# A nanobody against a DUF4864 protein, variant by variant

We begin with a 121-residue nanobody, seated against a helical stretch of its target, a DUF4864 domain-containing protein from Actinomycetota. Every structure and binding change here is a computational prediction, and none is an observation.

The target: MHLKGRPLAKLLLVICLGLSSCSSNSDSNTDPESESKFDSQVNECTQEEITDGSAWITGQLDAFASADAKGAYTFASERFRSEVSLDDFAAIIAGQYSALLTLDSFDIGKCTPNESGFVFQVDIVDKEKQNFTMQYLLSLIDGQWGVDAATIAEKEVDLEA

The starting design: EVQLVESGGGLVQAGGSLRLSCAASGFTISDFLVDWYRQAPGKQRVVVASILRSGLTMYSNSVKGRFTISRDNAKNTVYLQMNSLKPEDTAVYYCAAVLAGREDNDAIEYWGQGTQVTVSS

Predicted complex (target, then binder):
């Protein structure tokens, strides 16, 4: 019975999930106007964005906990779904993200806006008391939230910071 | 019965190349998502390359541009071509084949035994 027993990959997953969506030079695109501080301080999400984005992420995590892969898939953005089929999504979760299927708790932390959406920190604790930090990239296009990428940013042994 | 068997590991000088094989028997490997993982001594096992059932490939930042995963359905085998090898690539490499669970079925995950890759400077 060899089910899973693998460590969670961190930097790899950043690339795997955002392969075609990230990348490129997008940081020079300023832009949009959805900042709440037109005044000065612009690197915080509004309370509404925090509330709604956190609810979106929670909905996807709850779908994983209910073994509802189809439901979890609907939280992904249209761009993600155009590149990754439901079957491949489910296999990625079962293989590389299996800790989401055995997580003990999660806590949705800081939201930071960027040119194309919102980055949320999500802290996961699995049943072996291992802590994993994920970064969720959400988009909000025409009133529709979507997960563009979700990656694990874990400290490597030699990183120690 | 069901087996995944890795081969092709060995000792190589930095800058060299190796090709690992992951041969499946007892099932059709193209029905599965296949990952290559590696585990250096004292470190966590991490995924470095994946090939989806669709054929889409994904790589970690540490190996992108140097490693290539591919699949040969006629031989029921997945390969990892590793070029420009560095001492930090030294690890035991494992392949894993994953089929997601549905409804009342659990996911299926098969693992190979691992093959050692050692890159000397």
């Amino acid at each position: 019975m060899h089910l899973k027993g693998r460590p969670l990959a961190k930097l790899l997953l950043v690339i795997c999930l955002g392969l075609s969506s990230c990348s490129s030079n997008s940081d020079s695109n300023t832009d949009p106007e959805s900042e709440s501080k037109f005044d000065s301080q612009v690197n915080e999400c509004t309370q509404e964005e925090i509330t709604d984005g956190s609810a979106w992420i929670t909905g996807q995590l709850d779908a994983f906990a209910s073994a509802d892969a189809k439901g979890a898939y609907t939280f992904a953005s249209e761009r993600f779904r155009s590149e990754v089929s439901l079957d491949d999504f489910a296999a990625i979760i079962a293989g590389q993200y299996s800790a989401l299927l055995t997580l003990d708790s999660f806590d949705i932390g800081k939201c930071t806006p960027n040119e194309s959406g919102f980055v949320f920190q999500v802290d996961i604790v699995d049943k072996e008391k291992q802590n994993f930090t994920m970064q969720y990239l959400l988009s909000l296009i025409d009133g529709q939230w979507g997960v563009d990428a979700a990656t694990i940013a874990e400290k490597e042994v030699d990183l120690e910071a | 019965e069901v087996q995944l068997v890795e081969s092709g590991g060995g000792l190589v000088q930095a800058g060299g190349s190796l090709r690992l094989s992951c041969a499946a028997s007892g099932f059709t490997i193209s029905d599965f998502l296949v990952d290559w993982y590696r585990q250096a001594p004292g470190k966590q096992r991490v995924v470095v390359a994946s090939i989806l059932r669709s054929g889409l490939t994904m790589y970690s930042n540490s190996v992108k541009g140097r490693f290539t995963i591919s699949r040969d359905n006629a031989k029921n085998t997945v390969y990892l071509q590793m070029n420009s090898l560095k001492p930090e690539d030294t690890a035991v490499y494992y392949c894993a084949a994953v089929l997601a669970g549905r409804e009342d079925n659990d996911a299926i995950e098969y693992w190979g035994q691992g093959t050692q890759v050692t890159v000397s400077s």

Numbering runs sequentially along each chain, with no antibody scheme.

Look first at the middle of the interface. The binder's L33 in CDR1, with L52 and M58 in CDR2, gathers around target I92. In CDR3, A100 rests on target A90 and A91, and V98 on target G95. Polar contacts border this patch: binder D35 and S50 hydrogen-bond to target Q96, the backbone of binder R53 bonds to target D88, and binder E109 forms a salt bridge with target R6. The nanobody's framework joins in too, with Y37 and W111 against target R6, and Q44 bonded to target E154.

We compare each variant with the parent sequence, meaning the best design so far.

## Variant 1

D35A, R53T and E109T, applied to this binder, yield a much looser predicted binder. The variant cannot be placed reliably, so we reason from the old contacts. Alanine cannot keep the side-chain hydrogen bond to target Q96, and threonine at 109 has no charge to pair with target R6. Position 53, beside target D88, changes too, so no single edit takes the blame. We keep the starting design.

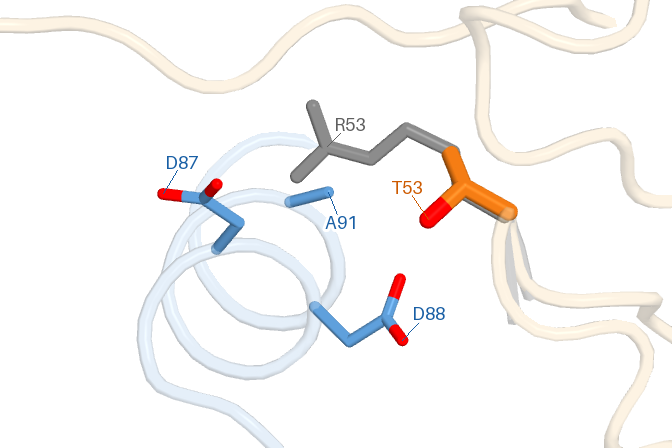
R53T is laid onto the earlier pose, with the old side chain gray, the new one orange, and target D87, D88 and A91 blue. Here and below, any dashes link polar atoms that lie close in one sampled model; the text counts only contacts that most of the models share.

## Variant 2

On this prediction, D35N with L52I would make binding far weaker. Both look mild, yet no dependable binding arrangement emerges. Asparagine removes the charge facing target Q96, while isoleucine moves a branch toward the backbone where leucine lay against target D88 and I92. Either could spoil a close fit, and neither is kept.

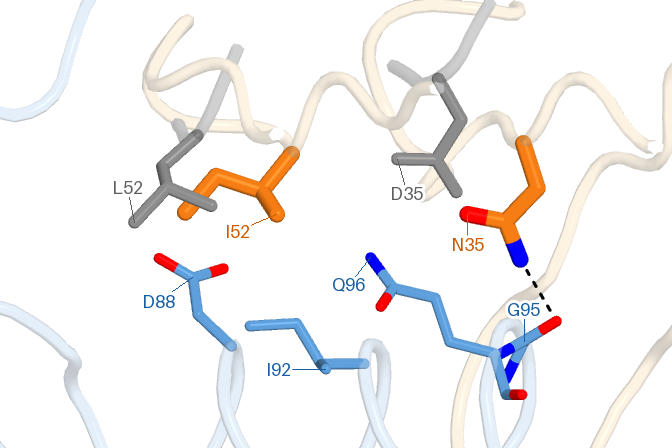
L52I and D35N appear with target D88, I92, G95 and Q96.

## Variant 3

According to the prediction, L52F with M58V makes the binder much worse at holding the target, and leaves its placement uncertain. Both original residues lean on target I92. One becomes a bulky ring and the other gets shorter, which suggests that shape matters here as well as hydrophobicity. The parent sequence stands.

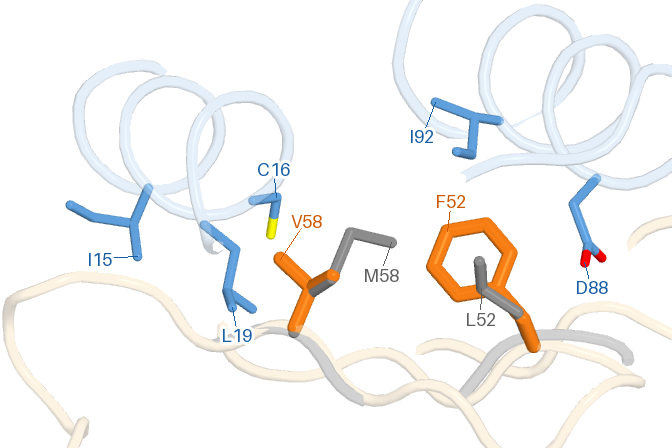
L52F and M58V are overlaid on the earlier pose near target I15, C16, D88 and I92.

## Variant 4

We try V98L, G101N and A107V; binding drops sharply, per the model, with no trustworthy complex to inspect. In the parent sequence, V98 meets target G95, A107 grazes target A94, and G101 has no lasting partner. All three CDR3 residues grow, so crowding is plausible, though we cannot say where. We set this variant aside.

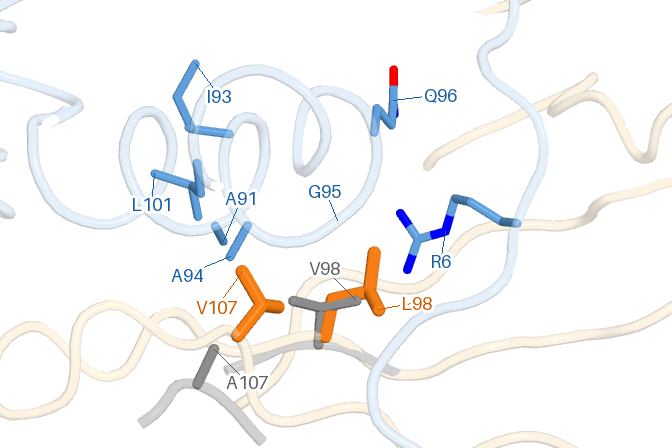
V98L and A107V are overlaid on the earlier pose near target A91, A94 and G95.

## Variant 5

Introduced into the parent sequence alone, G101N produces a predicted gain in binding. Neither residue at 101 holds the target steadily, but the binder shifts. Its Y37 now hydrogen-bonds to the backbone of target G95, its N105 to that of target A67, and its R102 settles against target D87. Replacing a flexible glycine may favor a different loop shape. We carry G101N forward.

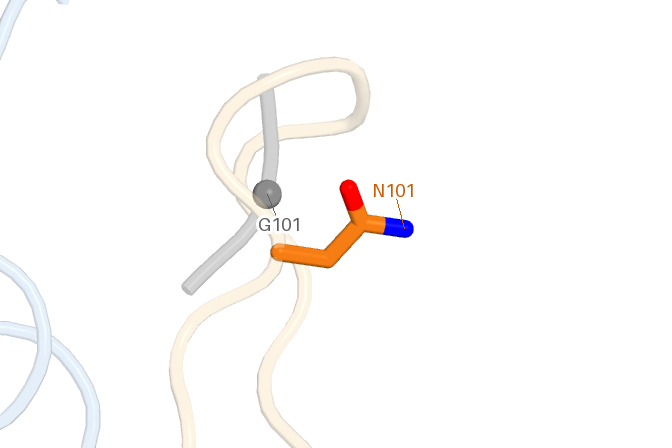
G101N is shown with no target residue close enough to draw.

## Variant 6

A107V, applied to this new parent sequence, yields a far looser binder in the model, and one with no reliable placement. The alanine only brushes target K4 and A94. Perhaps the loop, as it currently sits, has no room for a branched side chain. Alanine stays.

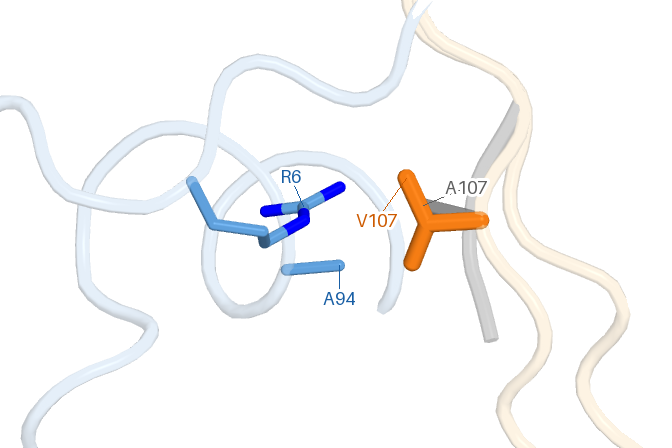
A107V is overlaid on the earlier pose beside target R6 and A94.

## Variant 7

On this prediction, L52Q with D106N would make binding much weaker. The new geometry is unresolved, but binder L52 had nestled among target V84, D88 and I92, whereas binder D106 had no consistent contact. A polar amide in that largely greasy spot is the likelier culprit, though the pair does not isolate it. Both edits are dropped.

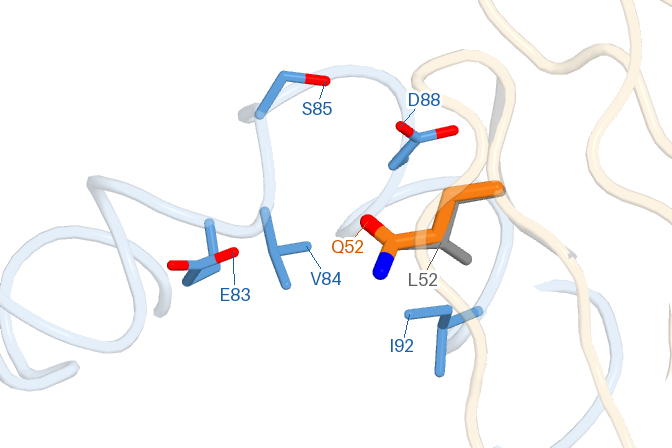
L52Q is overlaid on the earlier pose among target V84, D88 and I92.

## Variant 8

According to the prediction, E109D makes the binder far worse at holding the target, with no convincing way to dock. In this parent sequence, E109 no longer has its starting salt bridge and merely skims target L3 through R6, A94 and G95. Aspartate keeps the charge and shortens the reach, but such light contacts hardly explain so large a loss. We keep glutamate.

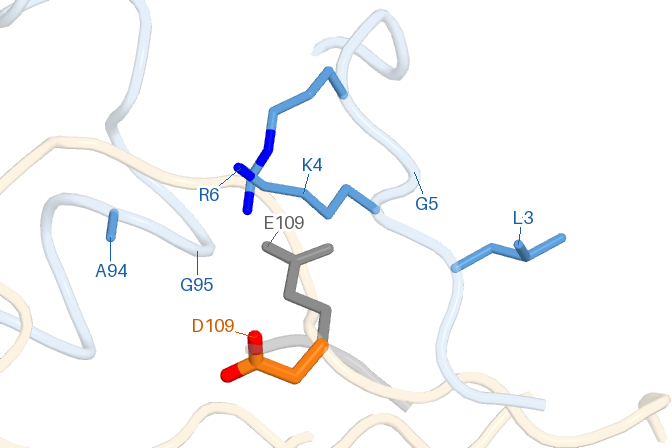
E109D is overlaid on the earlier pose near target K4, R6, A94 and G95.

## Variant 9

We try L33Y and D106Q; modelled binding drops steeply, and the binder's position becomes doubtful. Its L33 had fitted against target A91 and I92, where a tyrosine ring may be too large. Binder D106 had no regular partner, although changing it could still disturb CDR3. Neither edit goes forward.

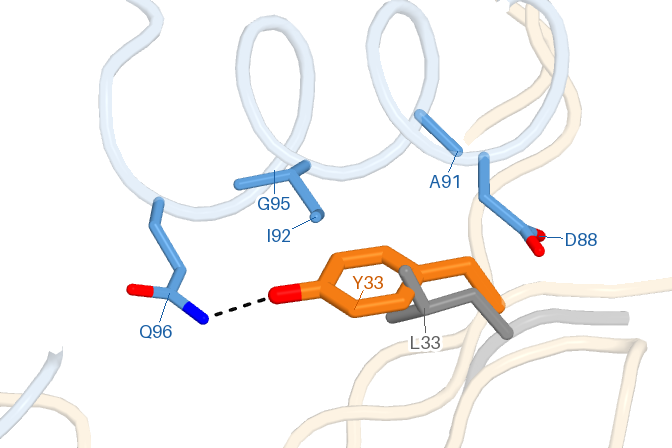
L33Y appears with target D88, A91, I92 and Q96.

## Variant 10

Introduced into the parent sequence, L56W and Y110L produce a computed loss in binding. Tryptophan lies against target E83 just as leucine did, so the extra bulk finds no new partner. Meanwhile, binder position 110 loses a faint touch on target H2, and the pose moves. These modest contact changes leave the cause unclear, and the parent sequence stays.

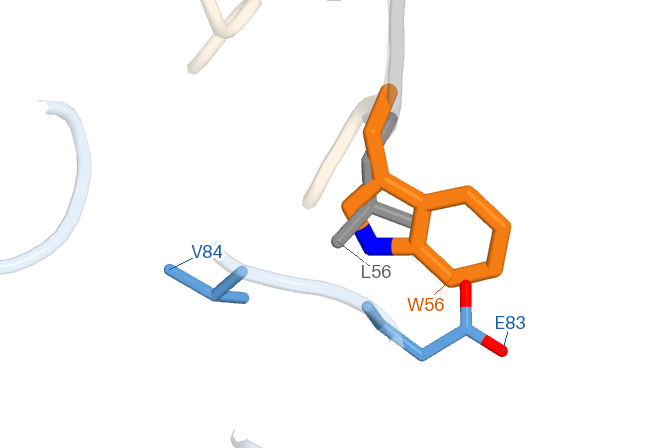
L56W appears beside target E83 and V84.

## Variant 11

R53Y, applied to this binder, yields a much looser predicted binder, with no settled pose. By now the arginine forms a salt bridge with target D87, besides resting on target D88 and bonding to it through the backbone. Tyrosine offers these two acids no positive charge, and its rigid ring may fit poorly. Arginine remains.

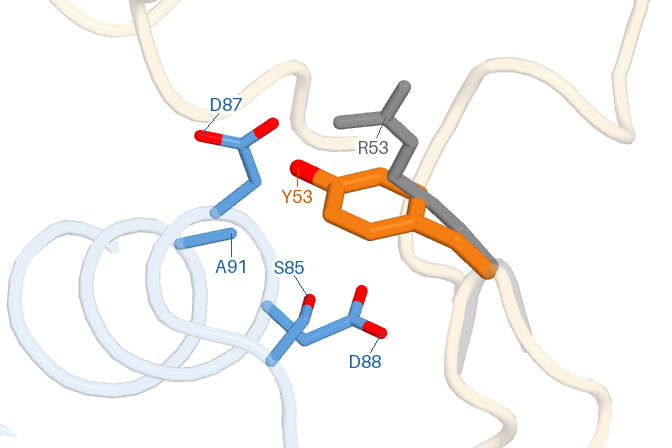
R53Y is overlaid on the earlier pose near target S85, D87 and D88.

## Variant 12

On this prediction, R102G with A107V would make binding stronger. Binder position 102 trades a salt bridge with target D87 for a backbone hydrogen bond to it. The pose shifts, and binder E103 gains a salt bridge with target K70 and contact with target L86, which R102 used to touch. Binder V107 now sits snugly on target A94.

Remember that A107V alone gave a large predicted loss. Glycine at 102 may let the loop rearrange enough to accommodate valine. Both edits go forward.

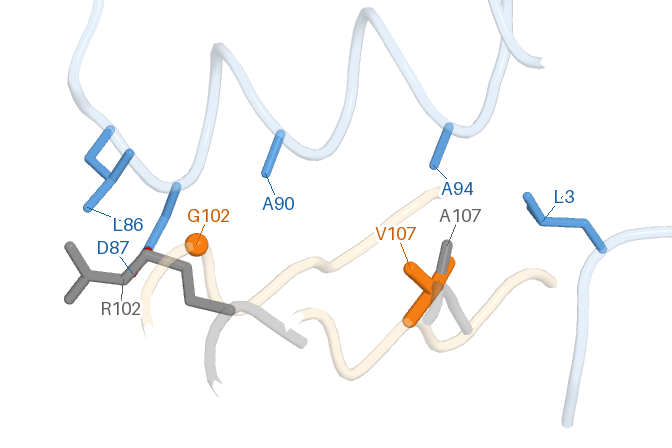
R102G and A107V appear with target L86, D87 and A94, the old binder laid onto the new pose.

## Variant 13

According to the prediction, Y59F, N105G and V107T make the binder better at holding the target. The contacts do not explain why. Binder F59 gains only a glancing touch on target I15, G105 loses the bond to target A67's backbone, and T107 eases off target A94. As the pose moves, binder R53 also loses its backbone bond to target D88. All three edits enter the parent sequence, sharing the credit.

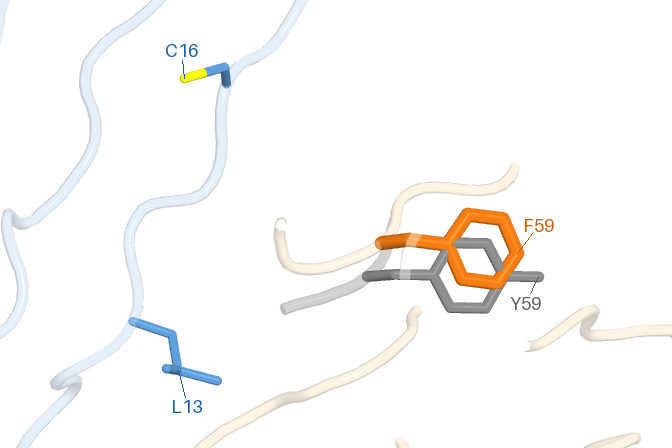
Y59F appears with target L13 and C16.

## Variant 14

We try S50M, R53Q and T107E; binding drops heavily, per the model, and no credible pose remains. Methionine cannot replace serine's hydrogen bond to target Q96, glutamine cannot keep the salt bridge to target D87, and glutamate brings a charge near the nonpolar target A94. Any of these could hurt, and none is retained.

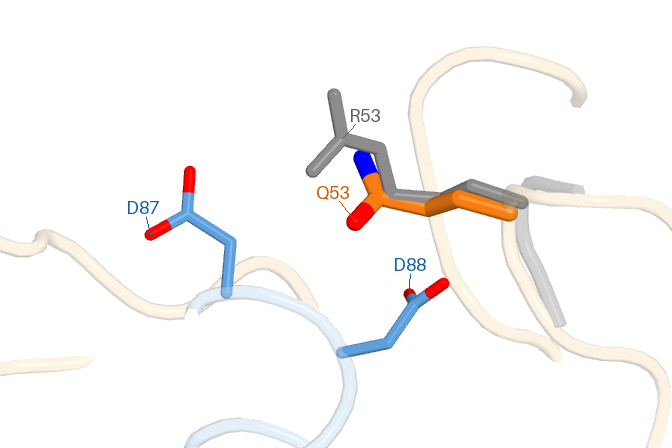
R53Q is overlaid on the earlier pose beside target D87 and D88.

## Variant 15

Introduced into the parent sequence, D106E and T107V produce essentially no net change in predicted binding. Binder position 106 still finds no stable partner. Valine restores closer contact with target A94, but the binder shifts and its L52 leaves target I92, so gain and loss may cancel. We keep the parent sequence.

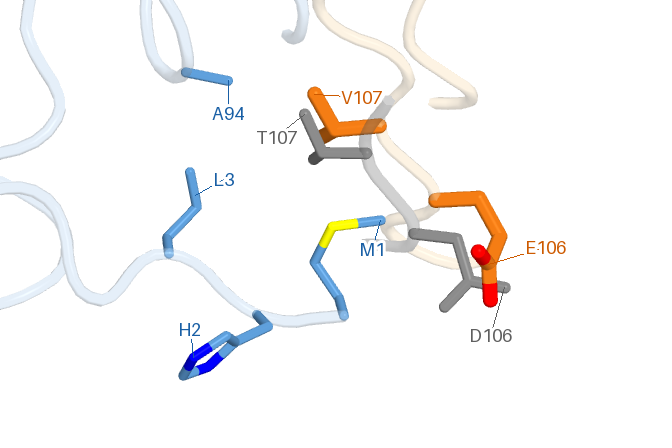
T107V and D106E appear with target M1, H2, L3 and A94.

## Variant 16

R53S and A100V, applied to this binder, yield a looser binder in the model. Serine hydrogen-bonds to target D88 through both backbone and side chain, but gives up the salt bridge to target D87. Valine covers target A90 and A91, as alanine did. The lost charge pair is a plausible cause, though the pose shifts and valine's bulk could contribute. Neither edit is kept.

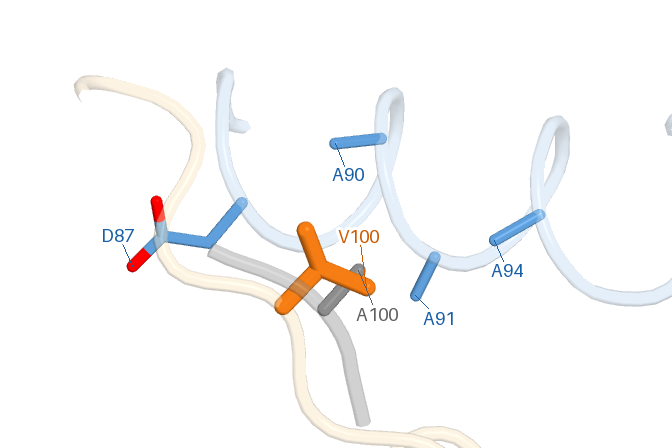
A100V appears with target D87, A90, A91 and A94.

## Variant 17

On this prediction, R53Y with G105D would make binding far weaker, and the complex is again ill-defined. Tyrosine removes the charge paired with target D87, an edit already costly alone in an earlier parent sequence. Binder G105 had no persistent contact, so aspartate's share is unknown. The parent sequence is unchanged.

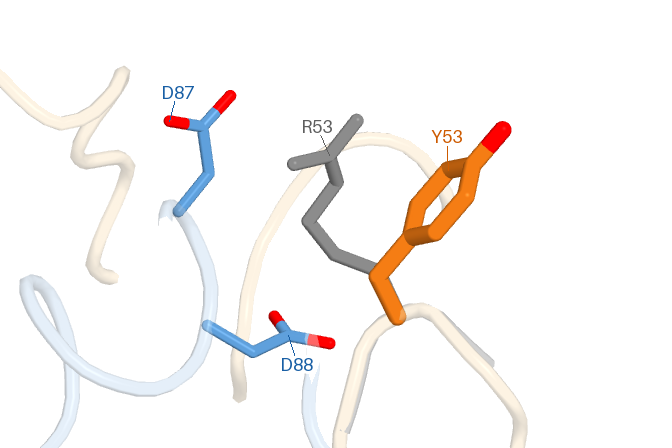
R53Y is overlaid on the earlier pose next to target D87 and D88.

## What this target wants

The best design overall is variant 13, which differs from the start by Y59F, G101N, R102G, N105G and A107T. It is predicted to bind far better than the start, with moderate confidence in its interface.

Its sequence: EVQLVESGGGLVQAGGSLRLSCAASGFTISDFLVDWYRQAPGKQRVVVASILRSGLTMFSNSVKGRFTISRDNAKNTVYLQMNSLKPEDTAVYYCAAVLANGEDGDTIEYWGQGTQVTVSS

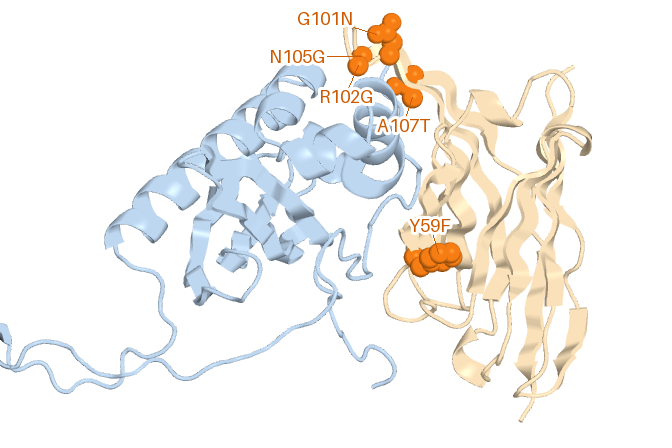
The final complex shows the target in pale blue and the binder in pale orange, with side chains that differ from the start as orange spheres.

So what do the predictions favor? At the center, they favor nonpolar side chains fitted to the target's helix: binder L33, L52 and M58 around target I92, with V98 on target A91 and a small A100 on target A90 and A91. Variants that made these larger, differently branched or polar all lost ground, although each carried more than one edit.

Around that center, they favor matched polar partners. Binder D35 and S50 hydrogen-bond to target Q96, and binder Y37 to the backbone of target G95. A positive R53 on the binder faces target D87, and a negative E103 faces target K70. Every variant replacing that arginine fared worse, as did shortening binder E109.

The room for predicted improvement lies mostly in CDR3, apparently through how the loop sits: asparagine at 101, glycine at 102 and, in that setting, threonine or valine beside target A94. The predictions therefore favor preserving the nonpolar center and its polar partners, avoiding aromatic rings at binder positions 33, 52 and 53, and judging each loop edit together with its neighbors.